The target was the protein component of ribonuclease P from Acholeplasma.

Target sequence: MKRVYSIKSKNELDLVFKEKKSVGNGYFVIYFIPHETPHFKYAISIGKKFGNAVERNQAKRRLRYIVSNYSNYINPKYRFVIVVRPQSNLLPYDLIKENITKLLIKAKLIEKEAQN

Starting minibinder sequence: FPELDRIIRGLRRVRNAEDLFDLIFEFQDIKNRYDEEFRRRFRRARSRRGRREVEREYREYERAVEEIFRLAGKLFTKYMLRQ

Structure prediction before any mutation:
Amino acid sequence: MKRVYSIKSKNELDLVFKEKKSVGNGYFVIYFIPHETPHFKYAISIGKKFGNAVERNQAKRRLRYIVSNYSNYINPKYRFVIVVRPQSNLLPYDLIKENITKLLIKAKLIEKEAQN
Amino acid sequence: FPELDRIIRGLRRVRNAEDLFDLIFEFQDIKNRYDEEFRRRFRRARSRRGRREVEREYREYERAVEEIFRLAGKLFTKYMLRQ
């Protein structure tokens, strides 16, 4: 189940940039595109300037948890990529969730009513 | 649009994932500012002539943004699939 939500192919990833849609703040950038599938797909991308491998993996786990909690609310007709900026490394979980949630709403990937 | 032209030139010279990340983040900051500035300019355009001028500049802006997405998309696929 978790694997079906992942963008795994070059073709899928390339399509995310085709619609020229992005939202971002000082911590994250989200690229997104509508897509006709039975459920959403996403990927998380973190550069080495963020931190070491342990720190990058922890950040991925936290972001996957946040996305999973929204899984029933995320518009199933979308693919998106979350790109993580280095300055997000020291954020506590609640601020990570707050900043991701704001971007998901701005991109219309979830509705404001979905905030928990 | 000199800031966007610089991003385009930088994207053509990217040789690793970290250069791409830096440019993507800088581009998003620039785009956030220009999107807000154009929203203000559309609101303030009271005449048909003024509105057409903002629209012309906005189309030029959009073309630069589209080129950046095209270049960044190719590079992102090249450097970011290895996770």

All structures and binding outcomes described here were computed, and none was measured in an experiment.

## Mutant 1: Q28L

The binder's Gln28 hydrogen-bonded to the target's Ser22 and lay against Gly24 and Val29. With leucine there, computed binding went down sharply, so the starting design remained the running best. The binder adopted a different pose, in which Leu28 had no stable contact. Leucine's side chain cannot form hydrogen bonds, which may have cost the binder an anchor.

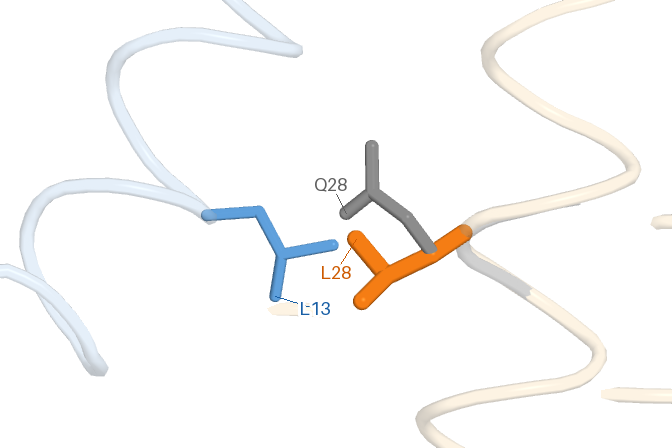
Q28L near the target's Leu13, with the old binder overlaid on the new pose, the old side chain gray, the new one orange and target residues blue. In every panel, a dashed line is a polar contact in that particular model; the text follows the consensus of the predictions, so the two can differ.

## Mutant 2: F21N+F25Y

On the binder's second helix, Phe21 touched the target's Ile46, Gly47 and Val83, while Phe25 covered Val29 and the stretch from Val83 to Pro86. The pair was predicted to impair binding severely and was dropped. No reliable pose emerged. Adding polar groups to this largely nonpolar patch was a plausible cause, though either replacement could have been responsible.

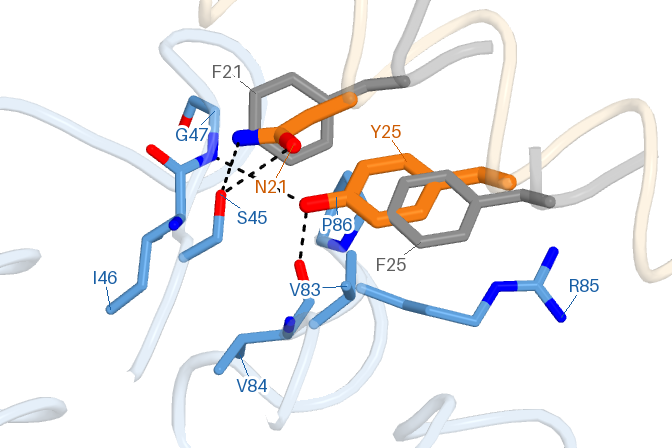
F21N+F25Y with the target's Ser45 to Gly47 and Val83 to Pro86.

## Mutant 3: E66D

Glu66, on the binder's third helix, rested against the target's Lys20. Shortening it to aspartate was predicted to be harmless, but offered no gain and was not kept. Asp66 preserved the contact and formed a salt bridge with Lys20, suggesting that either acid suited this spot.

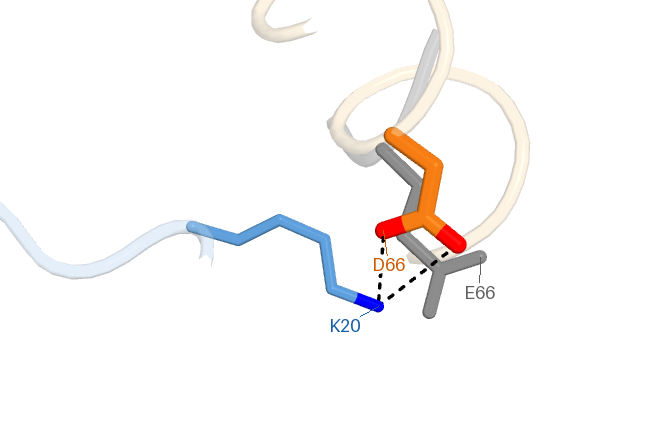
E66D beside the target's Lys20.

## Mutant 4: F21W+F76Y

The binder's Phe21 sat by the target's Ile46, Gly47 and Val83, and Phe76 met Leu13, Phe17, Ser45, Val81 and Val83. The predicted effect was strongly negative, and both replacements were discarded. Trp21 traded Ile46 for Ser45, Tyr76 hydrogen-bonded to Ser45 but left both valines, and the binder's Glu18 lost Gly47. The larger side chains may have crowded this surface.

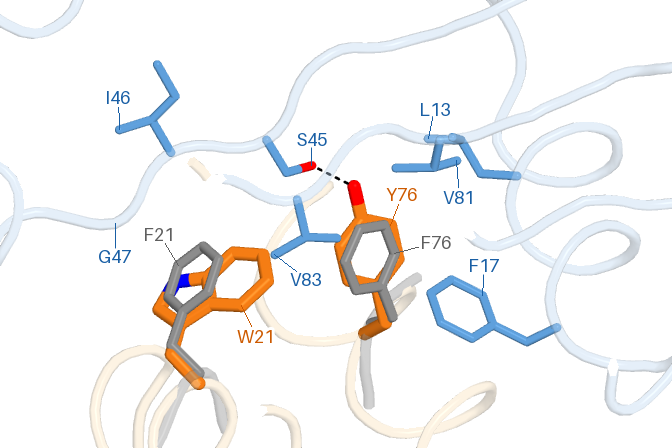
F21W+F76Y with the target's Leu13, Phe17, Ser45 to Gly47, Val81 and Val83.

## Mutant 5: E18V

The binder's Glu18 lay along the target's Gly47 to Lys49, hydrogen-bonding to the backbone of Lys48 and Lys49. Computed binding hardly moved with valine, and the running best stood. Val18 touched only Lys49, so those hydrogen bonds apparently contributed little, perhaps because water could take their place.

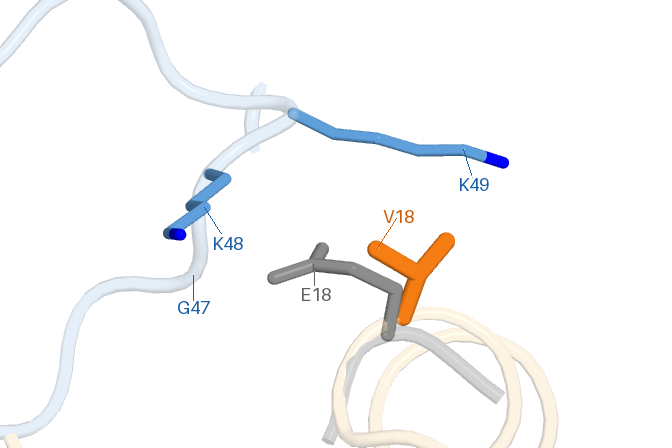
E18V with the target's Gly47, Lys48 and Lys49.

## Mutant 6: F21L+L81F

The binder's Phe21 contacted the target's Ile46, Gly47 and Val83, and Leu81, in the binder's C-terminal tail, touched Lys10 and Leu13. Computed binding went up, and this mutant became the running best. Leu21 only grazed Gly47 and Val83, whereas Phe81 spread across Lys8, Ser9, Lys10 and Leu13. The ring's wider reach offered a likely explanation, but neither replacement was tested alone.

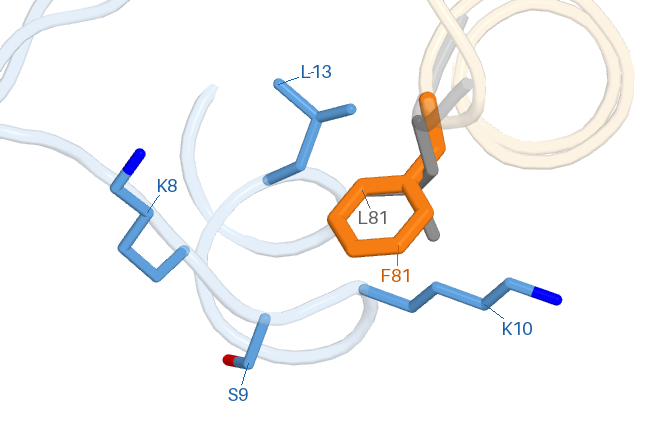
L81F with the target's Lys8, Ser9, Lys10 and Leu13.

## Mutant 7: T77R

The binder's Thr77 leaned on the target's Lys10. Arginine was predicted to be harmful, so threonine stayed. Arg77 still touched Lys10 and found no new partner. Placing one positive charge beside another may have been unfavorable.

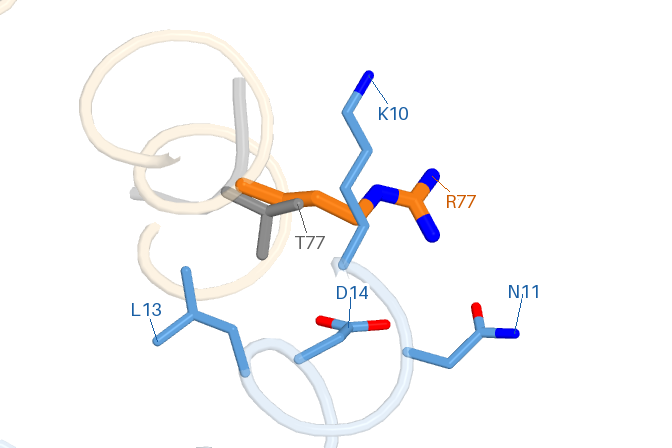
T77R with the target's Lys10, Asn11, Leu13 and Asp14.

## Mutant 8: L21F+F69E

The binder's Leu21 made light contact with the target's Gly47 and Val83, while Phe69 lay across Lys20, Lys21, Ser22 and Tyr31. A steep fall in computed binding ruled this mutant out. The binder could not be placed with confidence. Since the starting design had accommodated Phe21, exchanging the ring at 69 for a charge seemed the likelier cause.

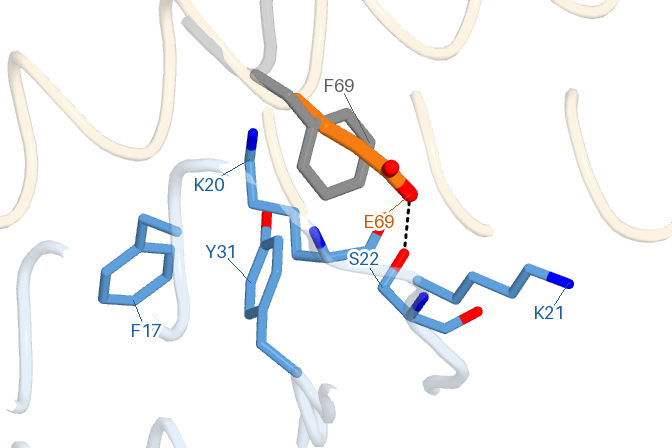
F69E with the target's Phe17, Lys20 to Ser22 and Tyr31.

## Mutant 9: F25Y+F76D

The binder's Phe25 covered the target's Val29 and Val83 to Pro86, and Phe76 occupied the patch around Leu13, Phe17, Val81 and Val83. Together the replacements were predicted to be very harmful, and neither was retained. Tyr25 gained a hydrogen bond to the Val84 backbone but lost Val29, and Asp76 reached only Phe17. A short, charged side chain probably suited that hydrophobic patch poorly, although tyrosine may have shared the blame.

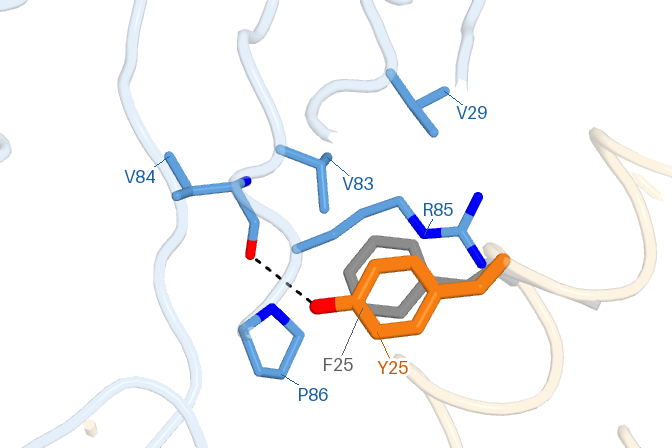
F25Y with the target's Val29 and Val83 to Pro86.

## Mutant 10: E18D+F69M

The binder's Glu18 ran along the target's Gly47 to Lys49, and Phe69 spanned Lys20 to Ser22 and Tyr31. Computed binding went down, leaving the running best unchanged. Asp18 kept a hydrogen bond to the Lys48 backbone and contact with Lys49, while Met69 held only Lys20 and Tyr31. Position 18 had tolerated valine, so the loss of the flat ring at 69 probably mattered more.

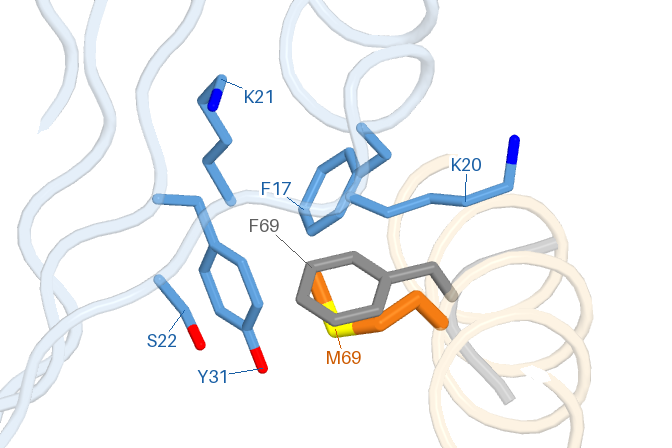
F69M with the target's Phe17, Lys20 to Ser22 and Tyr31.

## Mutant 11: Q83Y

Gln83, the binder's last residue, brushed the target's Ile46 and Lys60. The predicted effect of tyrosine was neutral, and it was not adopted. Tyr83 made no lasting contact, as might be expected at a mobile chain end.

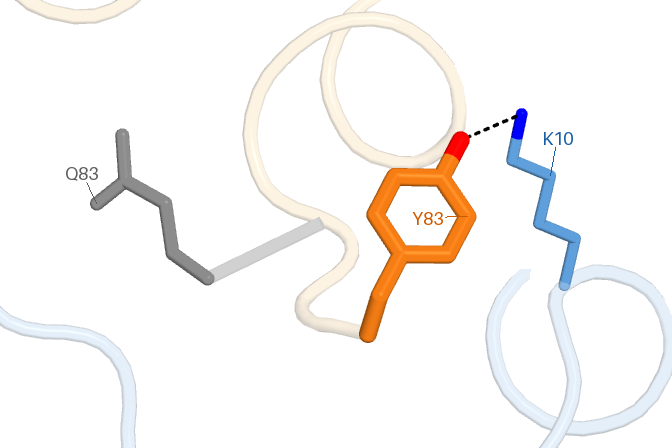
Q83Y near the target's Lys10, with the old binder overlaid on the new pose.

## Mutant 12: E62D

Glu62, on the binder's third helix, had no consistent partner on the target. Aspartate was predicted to improve binding, and this mutant took over as the running best. Asp62 formed a salt bridge with the target's Lys20. With fewer rotatable bonds, the shorter acid may have held its charge more steadily beside the lysine.

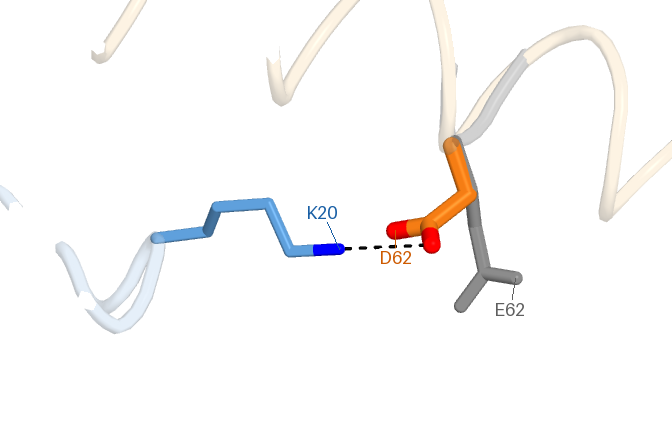
E62D beside the target's Lys20.

## Mutant 13: Q28D

In the running best, Gln28 hydrogen-bonded to the target's Ser22 and touched Val23, Gly24 and Val29. Aspartate had a negative predicted effect and was set aside. Asp28 kept Val29 and formed a salt bridge with the target's Arg85, which also gained a hydrogen bond to the binder's Phe25 backbone. However, the Ser22 bond vanished, as did the one from the binder's Asn32 to the target's Gly24 backbone. As with leucine, losing glutamine's hydrogen bonding appeared costly.

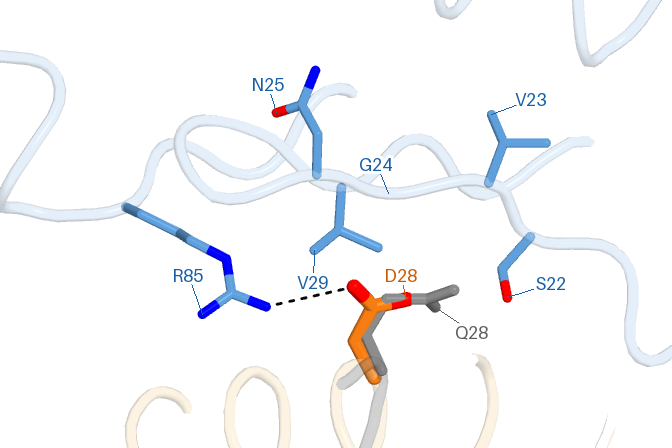
Q28D with the target's Ser22 to Asn25, Val29 and Arg85.

## Mutant 14: D29Y+F69L

The binder's Asp29 formed a salt bridge with the target's Arg85, and Phe69 contacted Phe17, Lys20 to Ser22 and Tyr31. This combination was predicted to impair binding greatly and went no further. Tyr29 had no stable partner, and Leu69 retained only Lys20 and Tyr31. Elsewhere, the binder's Phe25 and Thr77 picked up contacts, while Glu18 lost Gly47 and Lys48. Removing both a charge pair and a broad ring probably outweighed the gains.

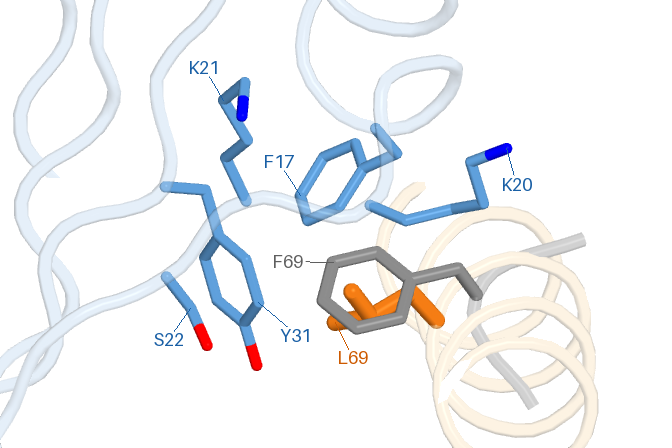
F69L with the target's Phe17, Lys20 to Ser22 and Tyr31.

## Mutant 15: V65E+F81D

The binder's Val65 skimmed the target's Lys20, and Phe81 covered Lys8 to Lys10 and Leu13. Computed binding declined, so the running best was retained. Neither new acid engaged the target steadily. The binder's Glu66 lost a salt bridge to Lys20, although Thr77 gained contact with Leu13 and Asp14. Losing the ring, clustering too many acids around one lysine, or both could have explained the drop.

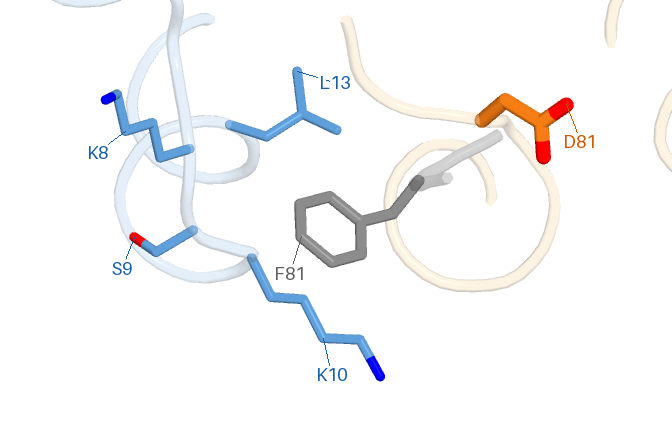
F81D with the target's Lys8, Ser9, Lys10 and Leu13.

## Mutant 16: D29E+F81V

The binder's Asp29 paired with the target's Arg85, while Phe81 rested on Lys8 to Lys10 and Leu13. The replacements were predicted to be harmful and were not carried forward. Glu29 preserved the salt bridge, but Val81 made only glancing contact with Lys10 and Leu13. The smaller side chain at 81 was therefore the likelier cause.

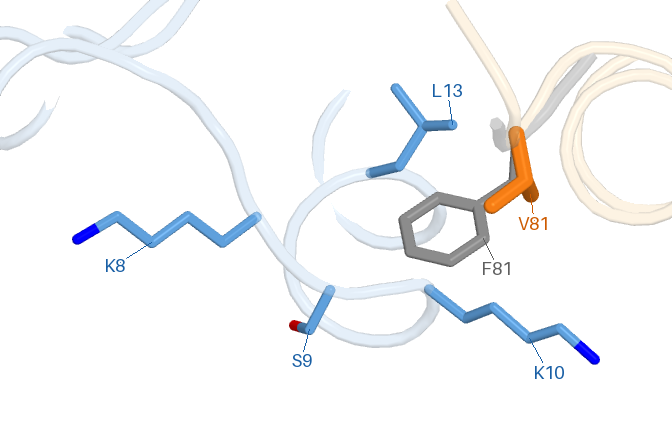
F81V with the target's Lys8, Ser9, Lys10 and Leu13.

## What the predictions favored

The best design overall was mutant 12, carrying F21L+E62D+L81F. It had a confidently modelled interface and better computed binding than the starting design.

Final sequence: FPELDRIIRGLRRVRNAEDLLDLIFEFQDIKNRYDEEFRRRFRRARSRRGRREVEREYREYDRAVEEIFRLAGKLFTKYMFRQ

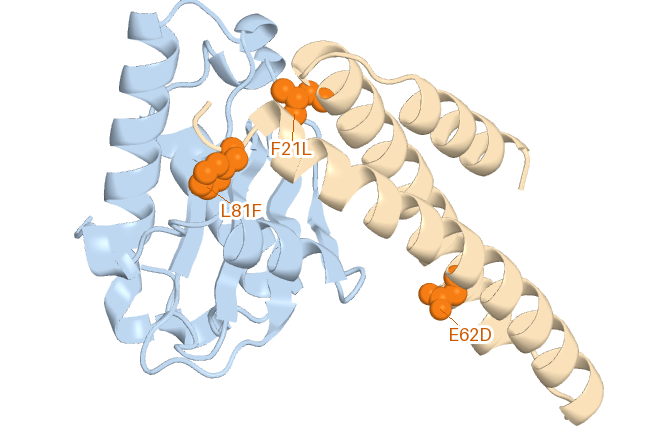
The final complex, with the target pale blue, the binder pale orange and the side chains that differ from the start as orange spheres.

The predictions favored phenylalanine at four binder positions: 25 against the target's Val29 and Val83 to Arg85, 69 against Phe17, Lys20 to Ser22 and Tyr31, 76 in the hydrophobic patch around Leu13 and Phe17, and 81 across Lys8 to Lys10 and Leu13. Every mutant that replaced one of these rings had lower computed binding, though each also carried a second replacement.

Among the binder's polar residues, the predictions favored glutamine at 28 for its hydrogen bond to the target's Ser22, an acid at 29 facing Arg85, and aspartate at 62 with an acid at 66 facing Lys20. Binder positions 18 and 83 tolerated the single replacements tried, and leucine served at 21.

The choices to avoid were arginine at binder position 77, beside the target's Lys10, and probably asparagine or tryptophan at 21 and smaller or more polar substitutes for the four rings. A new hydrogen bond or salt bridge did not rescue computed binding in mutants that gave up established contacts.